# Reading a minibinder's interface with a PaaI family thioesterase

The starting design is a 91-residue minibinder that lays one strand along the edge of its target, a PaaI family thioesterase from Hyphomonas, and rests a helix beside it.

Target sequence: MRTGMWVLDRHCNGMGFLHGGMTCSFSDSALAWAVWSVTGKMSVTLKLTMEFMDIVREGTWLEAHPEVTLVDGDMVHVTAQLIKADGGIAARADAIFRTLRRKS

Starting design: SKYEILVVNFDDDGKPVMAAARHGDKVSVYAVSVDGDKVSAKEVGEFKPSDSPADVFALANSSAPAVRNFSAQDVDDELIAKLQDVYERYR

The predicted pose of the binder on its target:
């Protein structure tokens, strides 16, 4: 599984670079999708760690490539590389999610 | 172009399964399918989100469970062509 986004003007700072906060929001979404894909459960983020490695410009197609590394009860560990269309690595994300029960 | 693709979720086989796209002043969520390399899609939700990009991501994620129980609507051929291009380019 993976998630892709188009980096648009509204995602960028005044220099035309993807804002770090937007990278965090995108990563959170992509990692949650991976948790859903593996567990079939909705989840909440407990921890998100970002490593910013390169600038991402407006007009870039950006993909998150998540990997669930551990499922331990309701705790799910997941990592992702964020990769630009040219193959360059823009960032790395690591997160811990807690899965939620369906309505009781 | 009338459509602006915002987010695409892919399955383990590299096939798009969900997308969010702007059309005018609304954002819609689409269930996406690939059959024999041909992309099809159905609109499964419609939102008029704030300008905040984080709201778009939240909407796309909140629609993941709903993909299974949607009432499909026809989608414009332009959107299908854009999704087909994403599939061909990134598979």

The binder's first strand pairs with the target's R2, G4 and W6 through backbone hydrogen bonds. Its first helix covers the target's M22, S25, F26, S29, W33 and W36, and its second helix reaches the target's W61. Every structure and binding outcome here comes from prediction, and none from experiment. Each trial makes one mutation in the binder and is compared with the running best, initially the starting design.

## The loops and the pairing strand

Q: Binder R68 sits in a loop, with no consistent hold on the target. What happens with R to I at position 68?

A: The variant is predicted to bind worse, and its placement becomes uncertain. The contacts do not explain why.

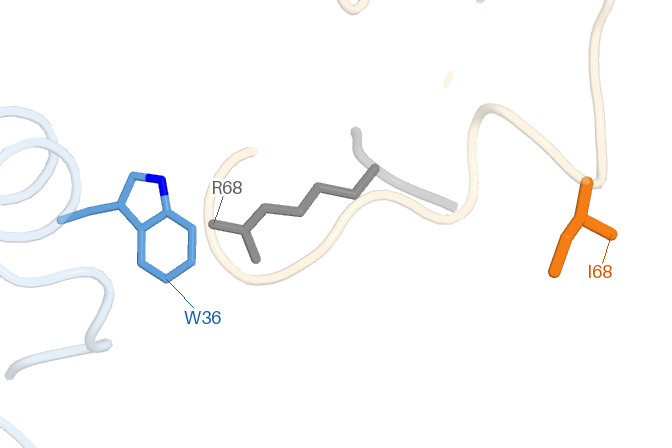
R to I at position 68 near target W36, overlaid on the earlier pose, with the old side chain gray, the new one orange and target residues blue. Each close-up shows one of several predicted models, with close polar atoms joined by dashes; the discussion ignores those that don't recur across predictions.

Q: In another loop, binder D12 hydrogen bonds to the backbone of target M1. How does D to S at position 12 fare?

A: Predicted affinity falls, and no reliable binding arrangement emerges. Serine is shorter and uncharged, so it may be a poorer partner for that backbone.

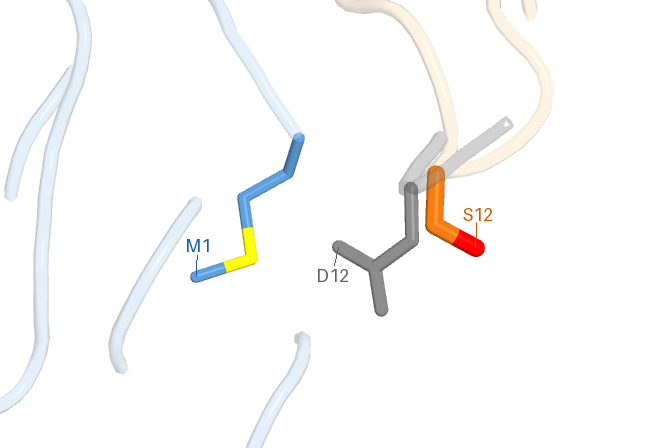
D to S at position 12, with target M1.

Q: Binder V8 pairs with the backbone of target G4 and leans on target W61. What follows from V to Y at position 8?

A: Predicted affinity decreases, leaving the complex poorly defined. A tyrosine ring may need more room than the space beside the target's tryptophan offers.

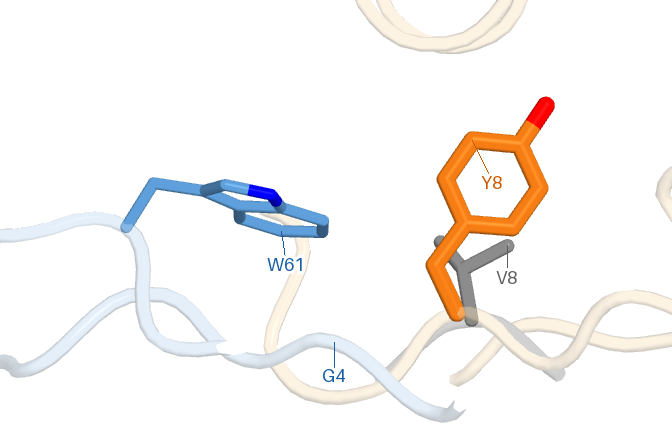
V to Y at position 8, with target G4 and W61.

Q: Back at the binder's loosely engaged R68, what about R to Y at position 68?

A: This variant is also predicted to bind worse, with an uncertain placement. Both replacements remove a flexible, charged side chain, which might suit an exposed loop, but no contact confirms this.

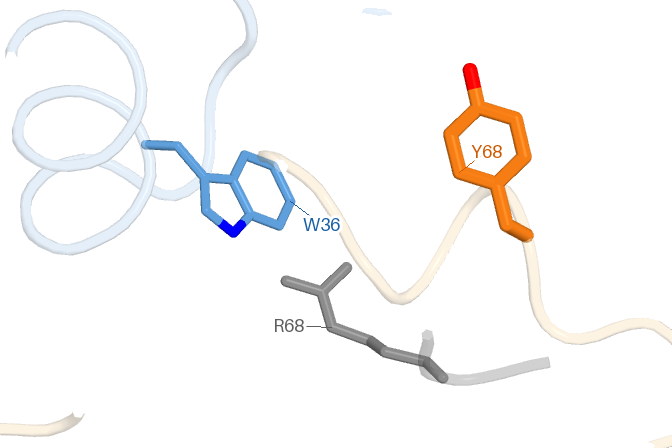
R to Y at position 68 near target W36, overlaid on the earlier pose.

Q: Binder L6 makes a backbone hydrogen bond with target W6. What does L to Y at position 6 do?

A: Predicted affinity is about unchanged. The tyrosine lies against target R10 and H11, while the backbone bond is no longer seen, so gain and loss may cancel. The mutation is not kept.

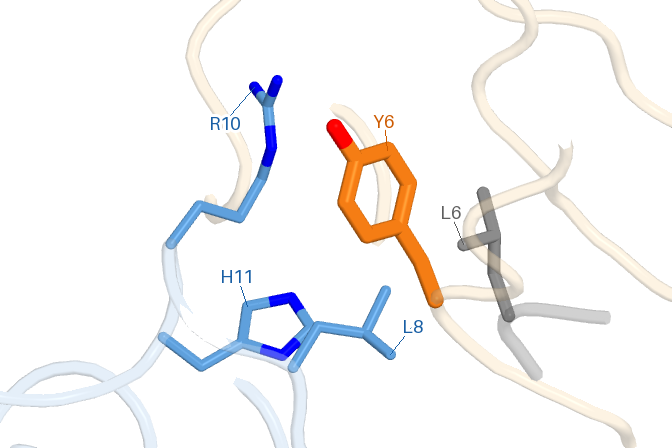
L to Y at position 6, with target L8, R10 and H11.

Q: Binder F10 pairs with the backbone of target R2 and sets its ring against target R2 and W61. How about F to W at position 10?

A: Predicted affinity falls sharply, and the binder has no dependable position on the target. The larger double ring probably crowds the space that phenylalanine fills.

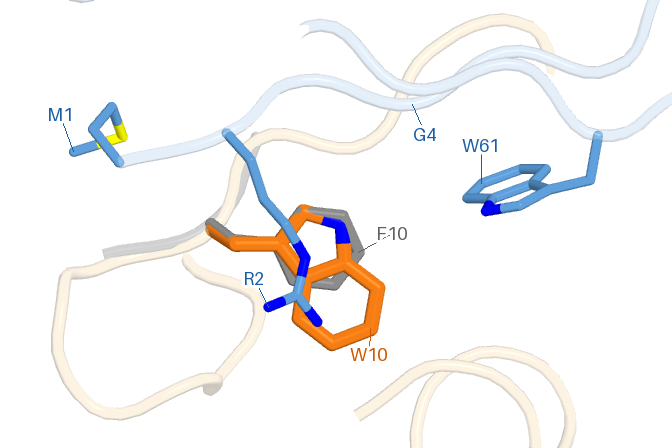
F to W at position 10, with target M1, R2, G4 and W61.

## Around the target's W61 and first residues

Q: Binder Y90, in the second helix, touches target W61 and forms a hydrogen bond involving backbone with target R2. What comes of Y to F at position 90?

A: Predicted affinity rises, and this becomes the running best. F90 keeps both interactions and adds contact with target W6. Without the hydroxyl, the ring plausibly settles more easily against the two tryptophans.

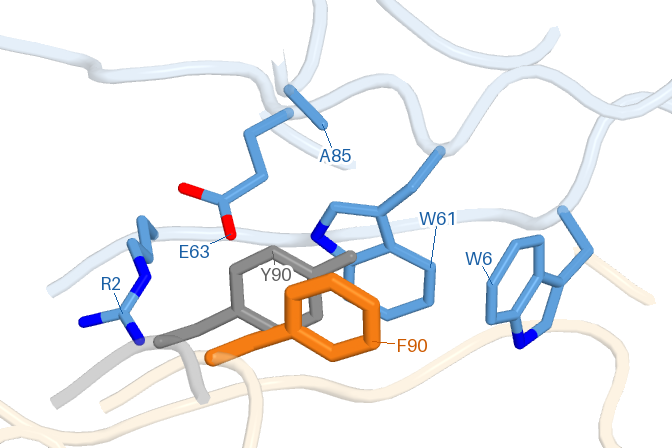
Y to F at position 90, with target R2, W6, W61, E63 and A85.

Q: Binder F10 still rests against target R2 and W61. What is the effect of F to S at position 10?

A: The variant is predicted to bind worse. Serine retains the pairing with target R2 and gains a hydrogen bond with target W33, but the ring's packing is gone. Binder L6 also loses its bond to target W6, while binder F57 and R68 gain contact with target S29 and W36, respectively. Together with the tryptophan result, this suggests a space sized for phenylalanine.

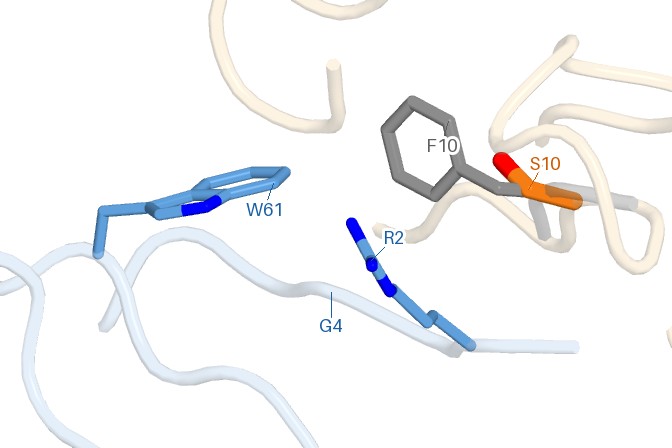
F to S at position 10, with target R2, G4 and W61.

Q: Binder D11, in the pairing strand, only grazes target M1. What happens with D to P at position 11?

A: Predicted affinity decreases steeply, and the docking becomes unreliable. Proline lacks a backbone NH and restricts the chain's angles, so it probably distorts the strand next to binder F10.

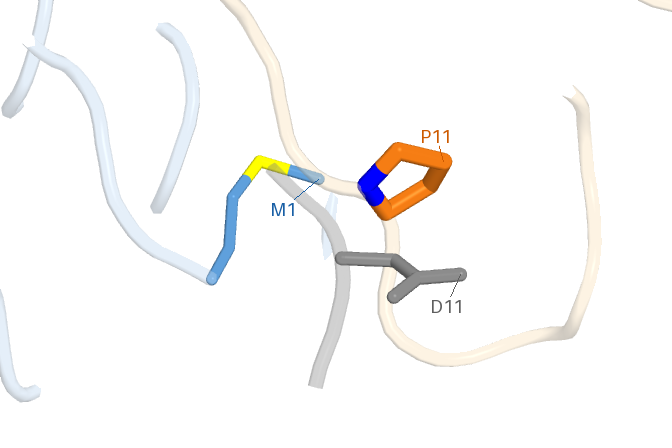
D to P at position 11, with target M1.

## The first helix and the strand beside it

Q: Binder A54, in the first helix, just brushes target S25. How does A to L at position 54 compare?

A: Predicted affinity holds about level, so alanine stays. Leucine reaches target M22, but that extra nonpolar contact seems to add little.

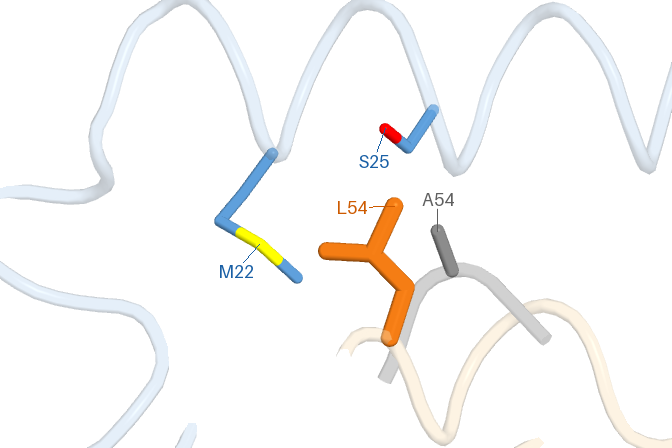
A to L at position 54, with target M22 and S25.

Q: Next door, binder P53 sits against target M22. What follows from P to G at position 53?

A: The variant is predicted to bind far worse. Glycine makes no lasting contact, and binder L59 now meets target S25, F26 and S29, which suggests the helix has been repositioned. Proline probably supplies both a nonpolar surface and a rigid backbone.

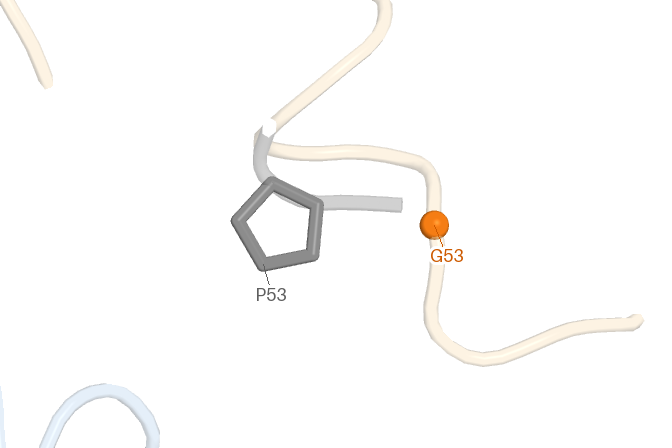
P to G at position 53, with the old binder overlaid on the new pose.

Q: On the pairing strand, binder E4 touches target L8 and forms a salt bridge with target R10. What does E to K at position 4 do?

A: Predicted affinity hardly moves, and the mutation is not carried forward. Lysine loses the bridge and only skims target L8, while binder A60 gains contact with target S29. The bridge may contribute little, as is common where water competes for the charges.

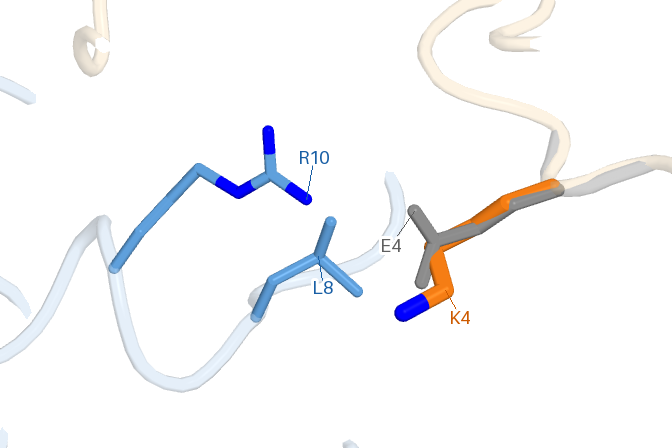
E to K at position 4, with target L8 and R10.

Q: Farther along the first helix, binder P65 lies against target M42. What about P to G at position 65?

A: Predicted affinity falls. Glycine does not hold on to the target, binder P53 leaves target M22, and binder L59 moves against target M22, S25 and F26. Added flexibility may again let the helix sit differently.

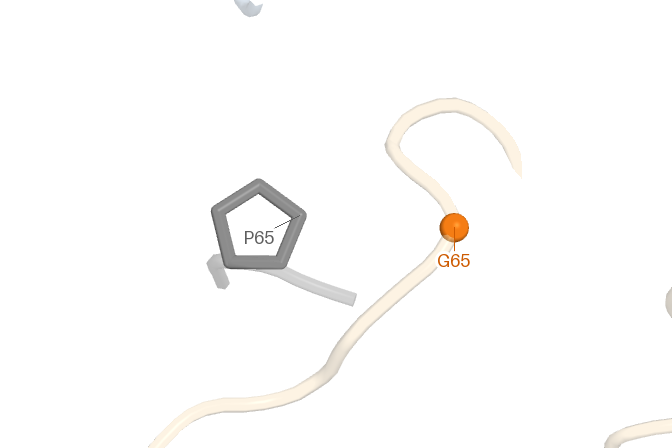
P to G at position 65, with the old binder overlaid on the new pose.

Q: Binder N9, in the pairing strand, hydrogen bonds to target T3 and touches target W33. How does N to H at position 9 fare?

A: The variant is predicted to bind better and becomes the running best, now carrying F90 and H9. Histidine keeps both interactions and also presses against target T3. Binder P53, A54 and N61 gain contacts with target R10, M22 and S29, respectively, although binder L6 loses its bond to target W6. A ring that can also hydrogen bond seems well suited between a threonine and a tryptophan.

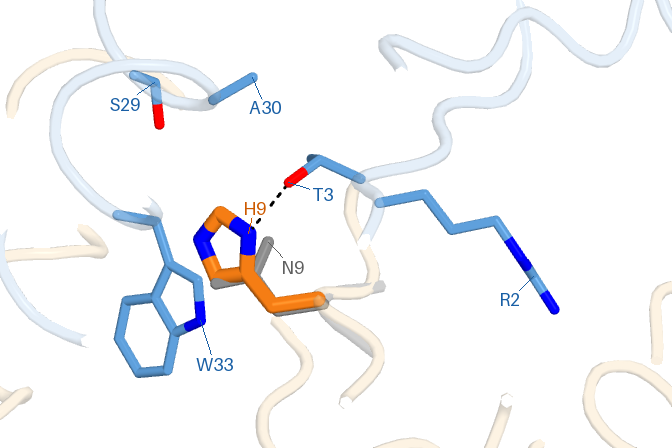
N to H at position 9, with target R2, T3, S29, A30 and W33.

Q: Binder L6 now makes only glancing contact with target G4, M5, W6, L8 and R10. What comes of L to M at position 6?

A: Predicted affinity decreases. Methionine skims only target G4, M5 and R10, and binder R22 comes against the like-charged target R10. Binder P53 and A54 lose their recent gains, and binder N61 loses its bond to the backbone of target S29. Since tyrosine was tolerated in the starting design, the cause may be this disturbance of the helix more than a strict need for leucine.

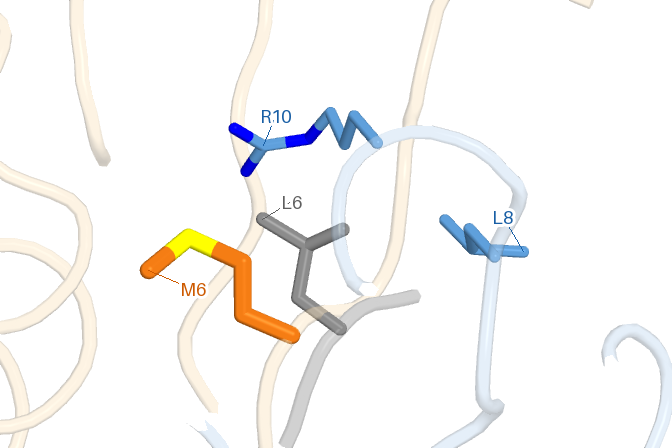
L to M at position 6, with target L8 and R10.

Q: Binder F57 nestles among target M5, S25 and F26, with a hydrogen bond involving backbone to target S29. What happens with F to L at position 57?

A: The variant is predicted to bind worse. Leucine touches target M22, S25, F26 and S29, but gives up target M5 and the hydrogen bond. Binder N61 gains packing with target S29, while binder A54 and V86 lose target M22 and W61, respectively. The broader aromatic ring probably fills this hollow more completely.

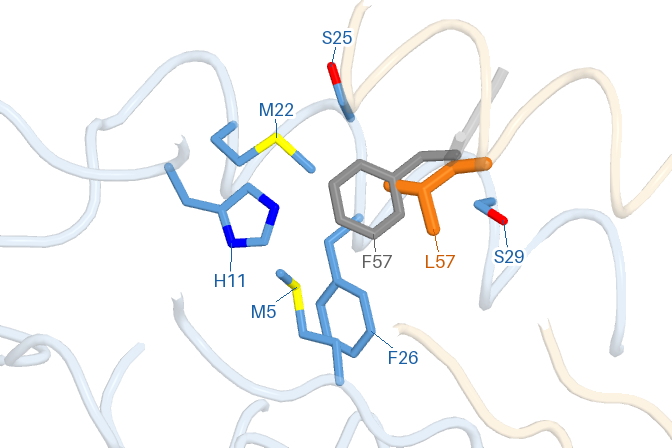
F to L at position 57, with target M5, H11, M22, S25, F26 and S29.

## The outer loop and the target's W33 and W6

Q: Binder Q73 lies in a loop and has no regular contact with the target. What is the effect of Q to E at position 73?

A: Predicted affinity increases, and E73 joins F90 and H9 in the running best. Glutamate does not engage the target either, so the contacts leave this gain unexplained.

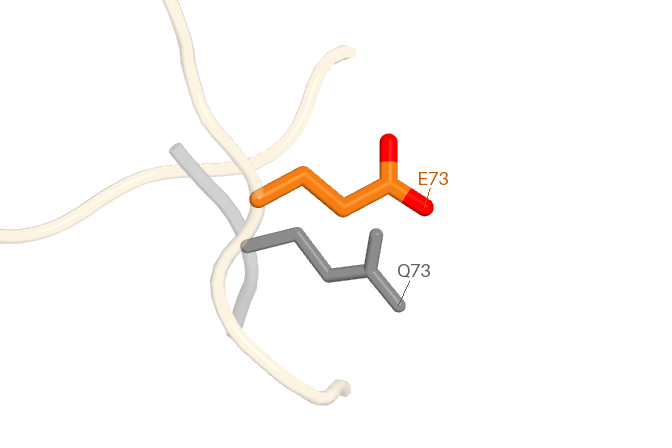
Q to E at position 73, with no target residue close enough to be drawn.

Q: Binder V67, in the first helix, rests on target W33. How does V to L at position 67 compare?

A: Predicted affinity falls a long way. Leucine still touches target W33, binder V17 joins it there, and binder F57 and N61 gain packing with target S29. However, binder A54 loses target M22 and binder R68 loses target W36. The longer side chain may nudge the helix out of its fit.

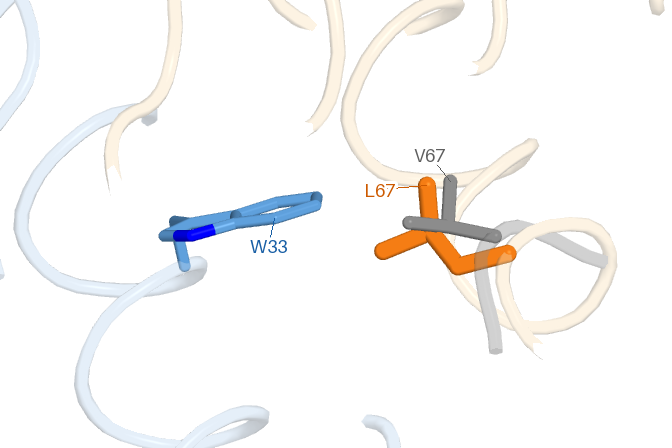
V to L at position 67, with target W33.

Q: Binder I5, in the pairing strand, lies against target W6. What follows from I to K at position 5?

A: The variant is predicted to bind much worse, with no trustworthy placement. Lysine replaces a branched, strand-favoring hydrophobic side chain with a flexible, charged one, probably a poorer cover for the tryptophan.

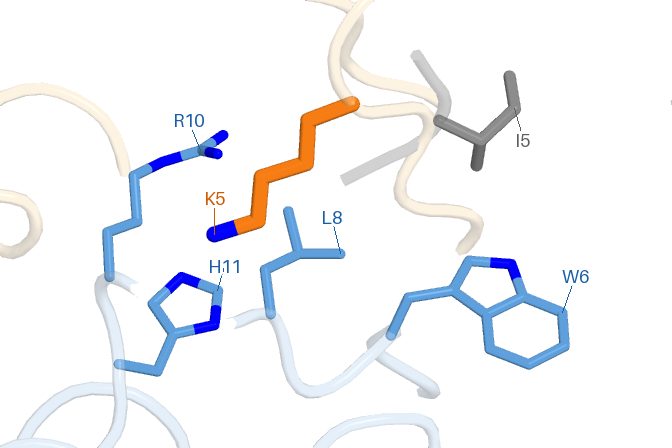
I to K at position 5 near target W6, L8, R10 and H11, overlaid on the earlier pose.

## What the target wants from a binder

The best design overall combines Y to F at position 90, N to H at position 9 and Q to E at position 73. It is predicted to bind far better than the starting design, and its interface is modelled with confidence.

Final design: SKYEILVVHFDDDGKPVMAAARHGDKVSVYAVSVDGDKVSAKEVGEFKPSDSPADVFALANSSAPAVRNFSAEDVDDELIAKLQDVYERFR

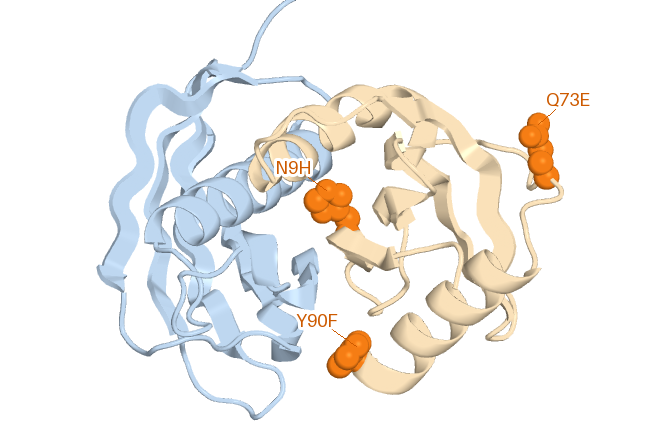
The whole final complex, with the target pale blue, the binder pale orange and the side chains that differ from the start as orange spheres.

The predictions favor a strand paired with the target's R2 and G4, with closely fitted nonpolar side chains over the target's W6 and W61. On the binder, that means isoleucine at 5, compact valine at 8, and phenylalanine at 10 and 90. Histidine at binder position 9 offers both a ring and a hydrogen bond between the target's T3 and W33, and aspartate at 12 holds the backbone of the target's M1.

Along the binder's helix, the predictions favor aromatic F57 by the target's M5 and F26, small V67 on the target's W33, and prolines at 53 and 65. They also prefer binder R68 and E73, for less certain reasons, while the salt bridge from binder E4 appears dispensable.

By the same predictions, a binder should avoid extra bulk at 8, 10 and 67, smaller side chains at 10 and 57, lysine at 5, methionine at 6, proline at 11, and glycine in place of either helix proline.